Side-chain changes in a minibinder against Phasin

The target is Phasin from Mesorhizobium, possibly a single domain of it: MSKVTGKSEMIENVEFSPADPSKVAERVRAVADQSIEQSKEIFSKLSSDAETAQTAVKSTFEMARSTGNELLVRTLAALQANAEAGFTHLEALVAVKSPSEFLELQAAFLRKQIENSAEHAKAIQALMLRASEDVSKPIKDAFEKAWEIRKAA

The starting minibinder is: LLRAIRELVYRSIDMFAIDLIGANDDFFSRGTTEAEAGVLGGEKGEALRAANEEELRRREAARAEMRRRNAEENEAIIREALRSN

Here is the predicted structure of the unmutated complex.
Amino acid sequence: MSKVTGKSEMIENVEFSPADPSKVAERVRAVADQSIEQSKEIFSKLSSDAETAQTAVKSTFEMARSTGNELLVRTLAALQANAEAGFTHLEALVAVKSPSEFLELQAAFLRKQIENSAEHAKAIQALMLRASEDVSKPIKDAFEKAWEIRKAA
Amino acid sequence: LLRAIRELVYRSIDMFAIDLIGANDDFFSRGTTEAEAGVLGGEKGEALRAANEEELRRREAARAEMRRRNAEENEAIIREALRSN
């Protein structure tokens, strides 16, 4: 019963591993699920017009599709840049003449990879924030408009 | 040799991108079709679903053909690199 002790909550690898594909996929799914639920709620409250609801649902799916495509394009571009950097590094290593030069190249490459990963993580974070606002804003605006219509009643 | 390996890596990334972007597009196309078919209902809803399924089958077949050609070209690159040794 006491095998679950010892987790001291000091460092969570999840926040320091932004390149974990399963974690990225889970966060993208969570954002999509939240947006889908908000769309269903608005649809239910405006349900007297099936054409309006259909358009709202289609618009939400298109925004999610577009966001997914942008995320994929950005991630694949980073992968391609990492591959190019890796091949450039290997070419430099082939020409190395001394152990100290080898270590300097390894340190520089590691530093470059850390910088690239941080830049990519910032780009993904900005994309996800903007996408969350873009997907949620029309739903919030429609809800607020509907609320204004009702408040005088 | 290094140049050939580089080329194969880039070709694999490109094919992977085509597959991932296509899968994302197909996933949301099915979602929007189900929503629209539910609103239309009846015979019109079923016709829309059938048309979408045919379109998705065509998209997957096109990607499968791209994968087949990509694999054939990759094999040719490998054979040429090994034959030149």

Every structure and binding effect described here is predicted by computation, not measured.

1. Q: The binder's Phe28 rests against Phe61, Ala64 and Arg65 of the target. True or false: with Phe28His, predicted binding falls below that of the starting design. A: True, it is predicted to bind less well, and the start remains the working design. The variant cannot be placed on the target with confidence. Histidine is smaller and more polar than phenylalanine, so it probably makes a poorer cover for this largely nonpolar patch.

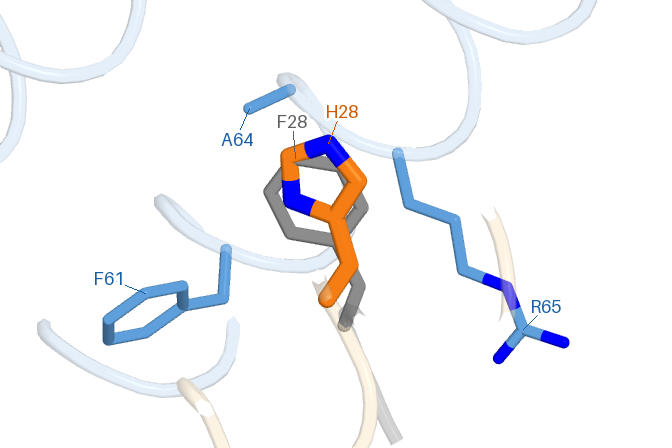
Phe28His beside the target's Phe61, Ala64 and Arg65, with the old side chain in gray, the new one in orange and target residues in blue. Each close-up shows one of several predicted models, with close polar atoms joined by dashes; the discussion ignores those that don't recur across predictions.

2. Q: The binder's Tyr10 touches the target's Ala83 and hydrogen-bonds to its Glu84. Assume Tyr10Arg is introduced. Is binding predicted to drop? A: No, it is predicted to rise, and Tyr10Arg enters the working design. Arg10 makes a backbone hydrogen bond to the target's Gln80. That alone does not explain a preference for arginine, but a positive charge may suit the neighborhood of the acidic Glu84.

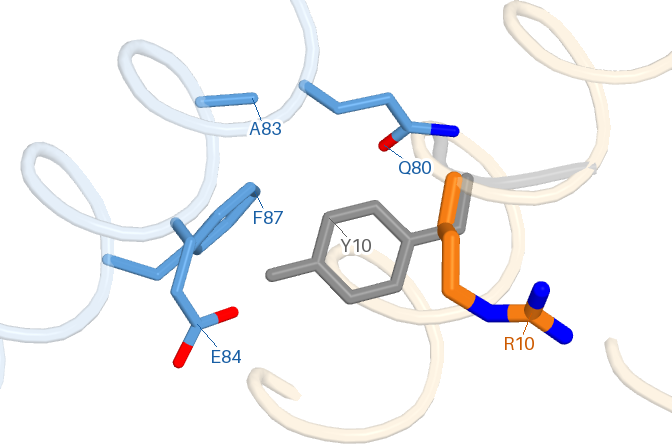
Tyr10Arg with the target's Gln80, Ala83, Glu84 and Phe87.

3. Q: In the working design, Arg6 forms salt bridges with the target's Glu84 and Glu91 and leans on its Phe87. Does Arg6Ile cost us anything in binding? A: Yes, a great deal of predicted binding is lost, so Arg6 stays. No reliable bound arrangement emerges. Isoleucine is short, branched and uncharged, and the likely trouble is that it offers the glutamates nothing to pair with.

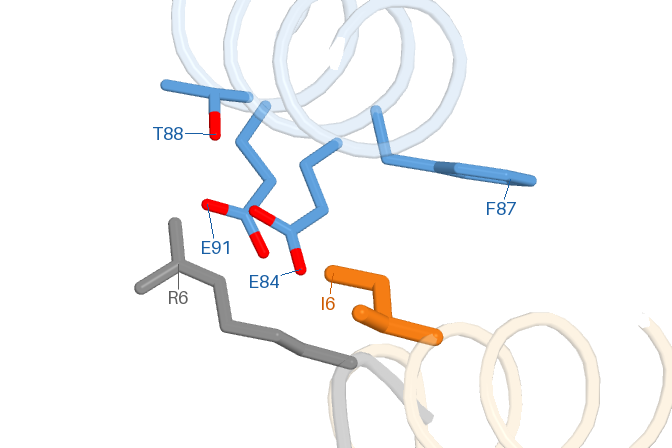
Arg6Ile with the target's Glu84, Phe87, Thr88 and Glu91.

4. Q: The binder's Arg10 has a backbone hydrogen bond to the target's Gln80. Is the Arg10Asn variant going to bind worse? A: Yes, it is predicted to bind far worse, and Arg10 is kept. Where this variant would sit is uncertain, so its contacts cannot be read. Asparagine can form hydrogen bonds, but it lacks arginine's reach and charge, either of which may matter here.

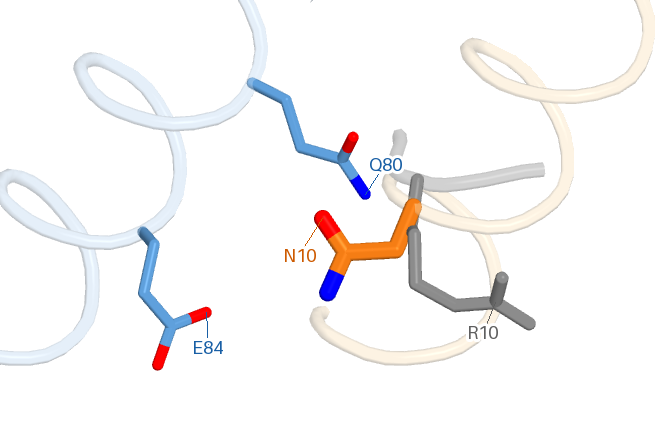
Arg10Asn with the target's Gln80 and Glu84.

5. Q: Arg10Gln replaces the same binder arginine, bonded to the target's Gln80, with a longer amide. What is the expected affinity change? A: A decrease, so the working design stands. Gln10 lies against Gln80 without the backbone hydrogen bond. The binder's Asp14 also loses its hydrogen bond to Gln80, although its Asn24 gains contact with the target's Leu72. Tyrosine, asparagine and glutamine all trail arginine, which suggests that this position favors length and positive charge together.

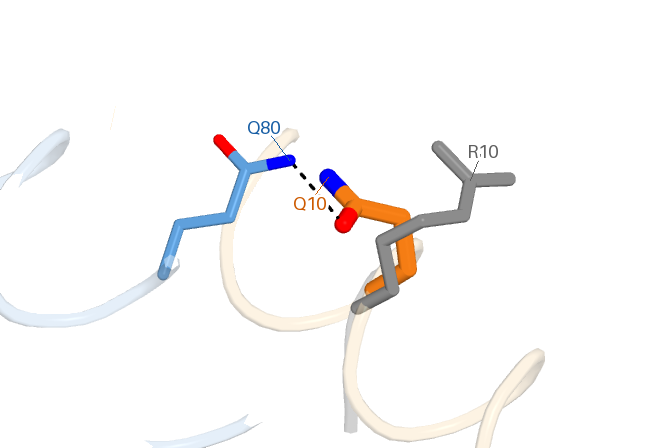
Arg10Gln with the target's Gln80.

6. Q: The binder's Phe16 presses against the target's Leu76. True or false: with Phe16Leu, the binder is no longer predicted to bind as well as the working design. A: False, predicted binding improves, and Phe16Leu is carried forward alongside Tyr10Arg. Leu16 meets the same Leu76, so the contacts do not explain the gain. Perhaps a smaller aliphatic side chain fits against that leucine more comfortably than a rigid ring.

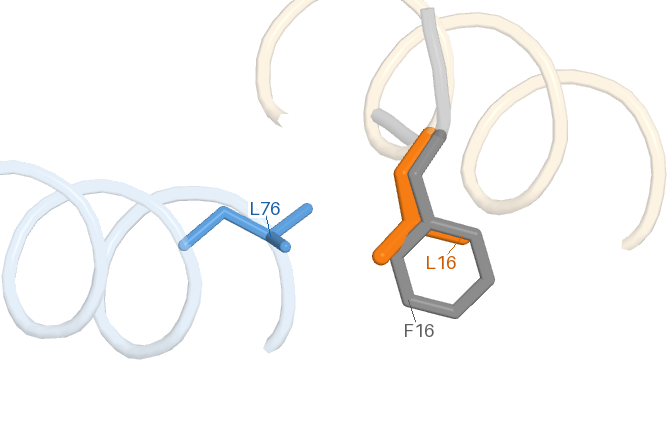
Phe16Leu with the target's Leu76.

7. Q: The binder's Asn24 hydrogen-bonds to the target's Asn69 and to the backbone of its Arg65. Suppose Asn24Ser is made. Is binding predicted to fall? A: Yes, it is predicted to fall sharply, and Asn24 is retained. The variant yields no trustworthy model of the complex. An asparagine amide can donate and accept hydrogen bonds at separate atoms, and serine's shorter hydroxyl side chain probably cannot span the same partners.

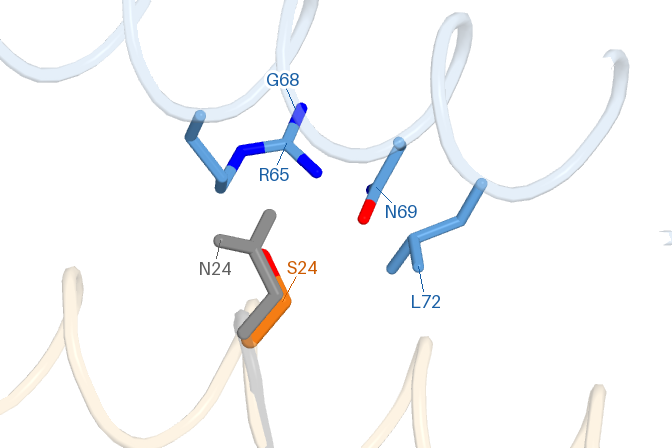
Asn24Ser, laid onto the earlier design's pose, with the target's Arg65, Gly68, Asn69 and Leu72.

8. Q: The binder's Asp25 makes a salt bridge with the target's Arg65 and a hydrogen bond to its Asn69. Does Asp25His cost any binding? A: Yes, the predicted loss is large, and the change is set aside. His25 only grazes Arg65. The binder's hydrogen bonds from Asn24 to Asn69 and from Arg10 to the target's Gln80 also disappear, while Asn24 gains contact with the target's Leu72. Swapping a compact negative group for a ring seems to break the charge pair and unsettle the polar network around it.

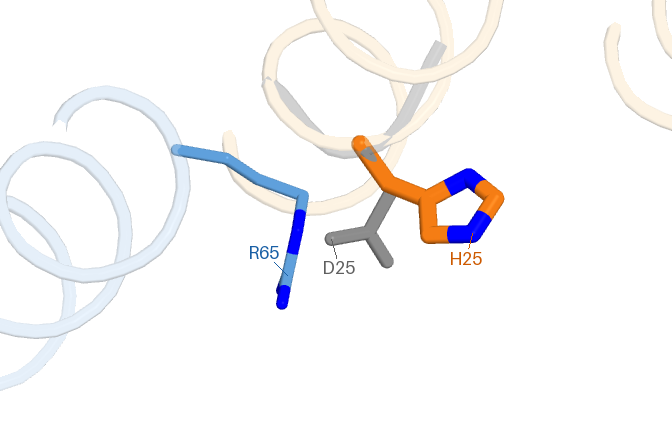
Asp25His with the target's Arg65, the old binder laid onto the new pose.

9. Q: The binder's Ile5 sits against the target's Phe87. Will the Ile5Val variant bind worse? A: No, it is predicted to bind about equally, and the working design is unchanged. Val5 still reaches Phe87. Valine is one carbon smaller than isoleucine, and that carbon apparently adds little to the contact with the ring.

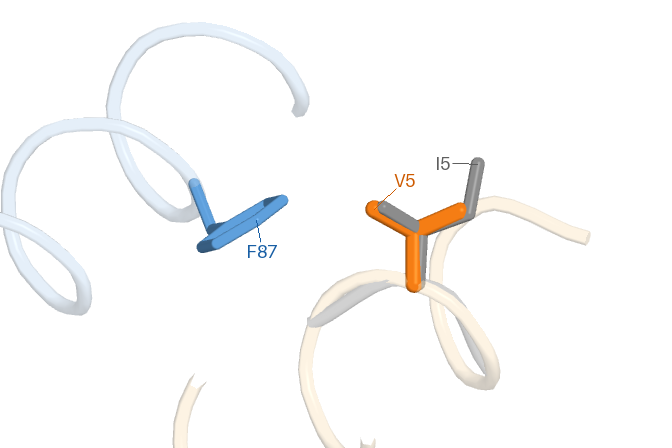
Ile5Val with the target's Phe87, the old binder laid onto the new pose.

10. Q: The binder's Arg6 pairs with the target's Glu84 and Glu91 while touching its Phe87. What affinity change is expected for Arg6Leu? A: A decrease, so arginine stays. Leu6 keeps the Phe87 contact but cannot form salt bridges. The binder's Val9 leaves Phe87 and its Arg10 and Asp14 lose their hydrogen bonds to the target's Gln80, though its Leu2 now touches Glu91. Taken with Arg6Ile, this suggests that nonpolar packing cannot stand in for the charge.

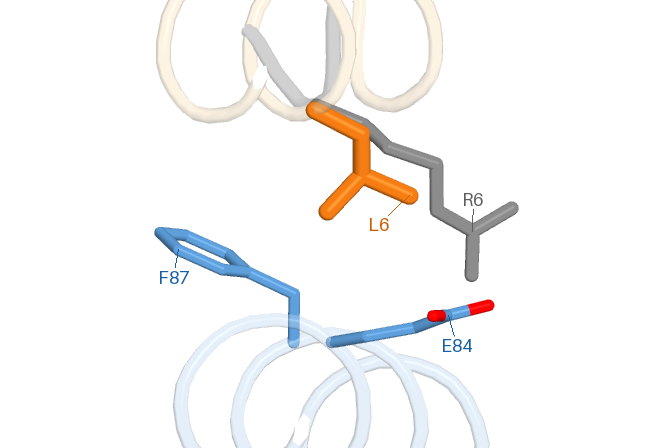
Arg6Leu with the target's Glu84 and Phe87, the old binder laid onto the new pose.

11. Q: Asp14, in the binder's first helix, hydrogen-bonds to the target's Gln80. True or false: Asp14Pro weakens predicted binding relative to the working design. A: False, it is predicted to bind about as well, though the change is not adopted. Pro14 has no lasting contact with the target. The binder's Arg10 also loses its bond to Gln80, and its Ala17 parts from the target's Leu76. Proline usually strains a helix too, so the contacts leave this level result unexplained.

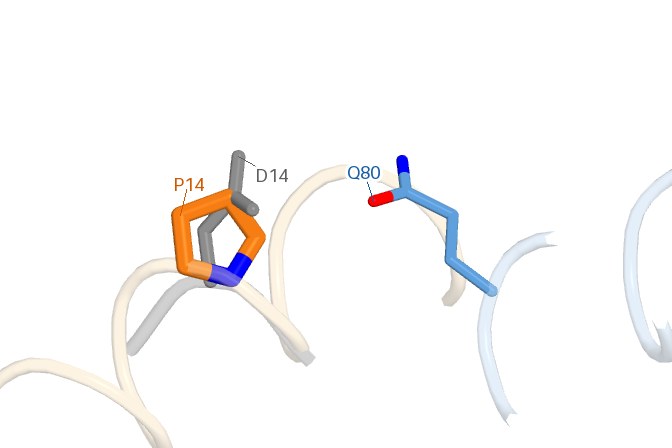
Asp14Pro with the target's Gln80.

12. Q: The binder's Glu36 lies along the target's Lys58 and forms a salt bridge with it. Assume Glu36Leu is introduced. Is binding predicted to drop? A: Yes, it is predicted to drop, and Glu36 remains. Leu36 touches the target's Gln54, Val57 and Lys58. The binder's Thr32 shifts from Lys58 to the target's Phe61, its Val39 loses Gln54, and its Asn24 picks up the target's Leu72. The new packing probably fails to repay the loss of the charge pair.

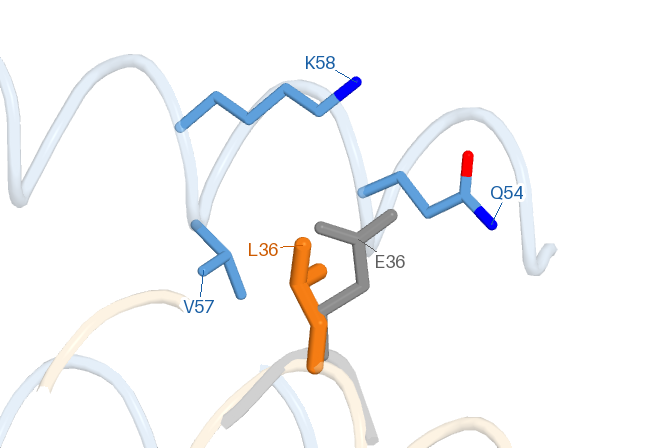
Glu36Leu with the target's Gln54, Val57 and Lys58, the old binder laid onto the new pose.

13. Q: Arg30 lies in the binder's first helix and makes no consistent contact with the target. Does Arg30Lys cost us anything? A: No, predicted binding holds, and with nothing gained the working design keeps Arg30. Lys30 does not engage the target either. Trading one long, positive side chain for another away from the interface presumably changes little that the target encounters.

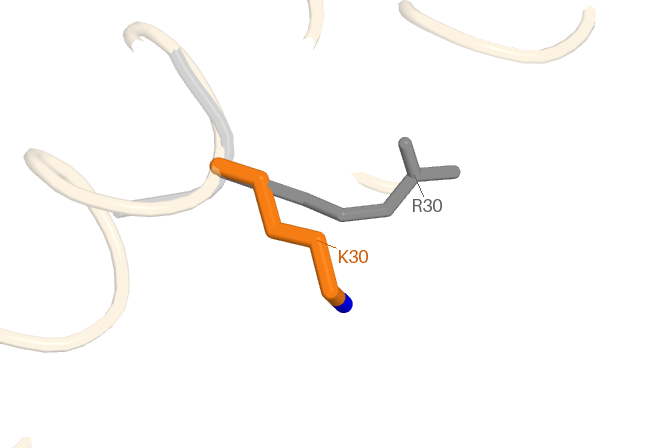
Arg30Lys, with no target residue near enough to be drawn.

14. Q: Ile5, near the beginning of the binder's first helix, contacts the target's Phe87. Is the Ile5Pro variant going to bind worse? A: No, it is predicted to bind better, and Ile5Pro joins the working design. Pro5 still meets Phe87, while the binder's Leu2 gains the target's Leu90 and Glu91 and its Arg6 settles against the target's Glu84. Proline is often well tolerated in a helix's first turn. Since valine makes no real difference here, the gain may come from backbone shape more than from smaller size.

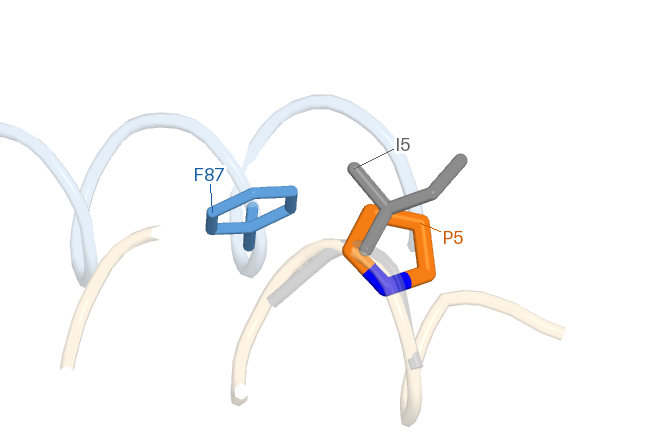
Ile5Pro with the target's Phe87.

15. Q: The binder's Phe28 covers the target's Phe61, Ala64 and Arg65. What is the expected affinity change for Phe28Tyr? A: None to speak of, so Phe28 stays. Tyr28 covers the same residues. Set beside the histidine variant, this suggests that the patch favors a six-membered aromatic ring and can accommodate an added hydroxyl without benefiting from it.

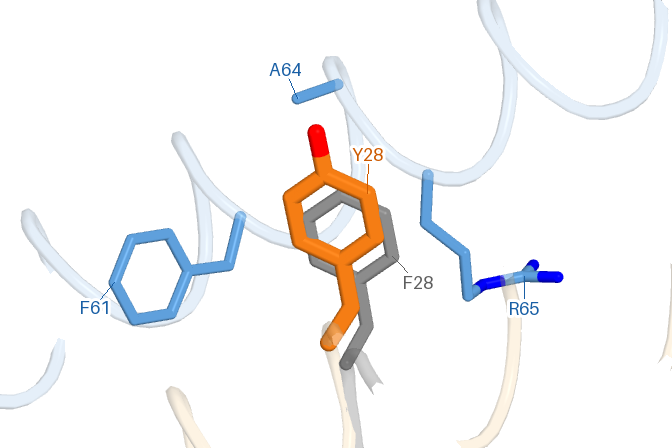
Phe28Tyr with the target's Phe61, Ala64 and Arg65.

16. Q: Leu1, in the loop at the binder's tip, just brushes the target's Val94. True or false: with Leu1Ile, predicted binding falls short of the working design. A: False, it is predicted to be about the same, and Leu1 is left in place. Ile1 has no persistent target contact. Chain ends tend to be mobile, and so faint a touch was probably contributing little.

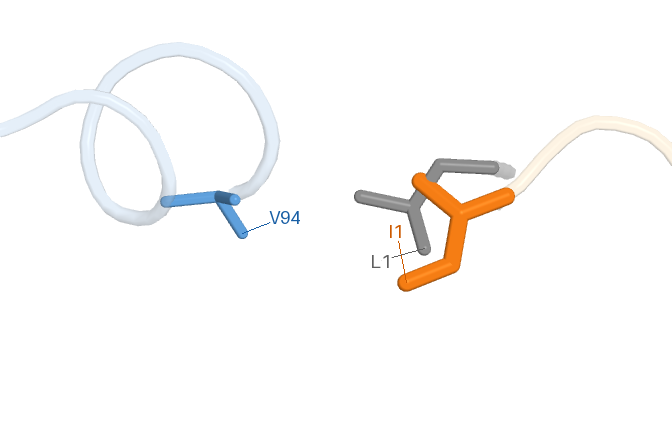
Leu1Ile with the target's Val94.

17. Q: Gly31, in the binder's first helix, makes only glancing contact with the target's Phe61. Suppose Gly31Asn is introduced. Is binding predicted to decline? A: No, it is predicted to stay level, and the change is not carried forward. Asn31 does rest against Phe61, but a polar amide may gain too little from a nonpolar ring to matter.

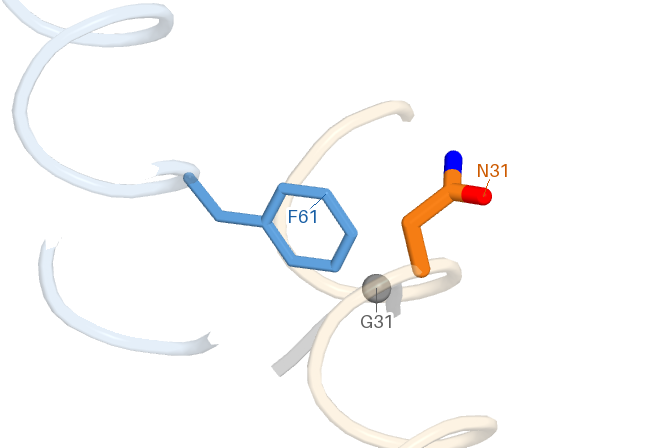
Gly31Asn with the target's Phe61.

The best design overall combines Ile5Pro, Tyr10Arg and Phe16Leu. It is predicted to bind far better than the start, and its interface is modelled with confidence.

Its sequence is: LLRAPRELVRRSIDMLAIDLIGANDDFFSRGTTEAEAGVLGGEKGEALRAANEEELRRREAARAEMRRRNAEENEAIIREALRSN

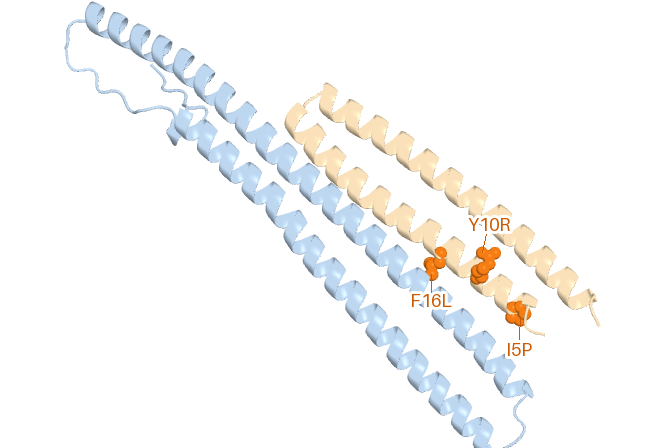
The whole final complex, with the target in pale blue, the binder in pale orange and the side chains that differ from the start as orange spheres.

So what does this target want from a binder? The predictions favor a long helix that combines nonpolar packing with well-matched polar side chains. On the binder, they favor arginine at position 6 for the target's Glu84 and Glu91, and arginine at 10 near its Gln80. Further along, they favor asparagine at 24 and aspartate at 25 for the target's Arg65 and Asn69, and glutamate at 36 for its Lys58.

For packing, the predictions favor phenylalanine or tyrosine at binder position 28 over the target's Phe61, leucine at 16 against its Leu76, and proline at 5 beside its Phe87. The binder's Leu2, Val9, Ile13, Ala17, Leu20 and Ile21 line the same modelled face, though no variant tests them. Binder positions 1, 14, 30 and 31 each tolerate the one change tried.

The changes to avoid, by these predictions, are trading the binder's salt bridges at 6 or 36 for hydrophobic contact, putting histidine at 25 or 28, shortening Asn24 to serine, and replacing Arg10 with a neutral amide.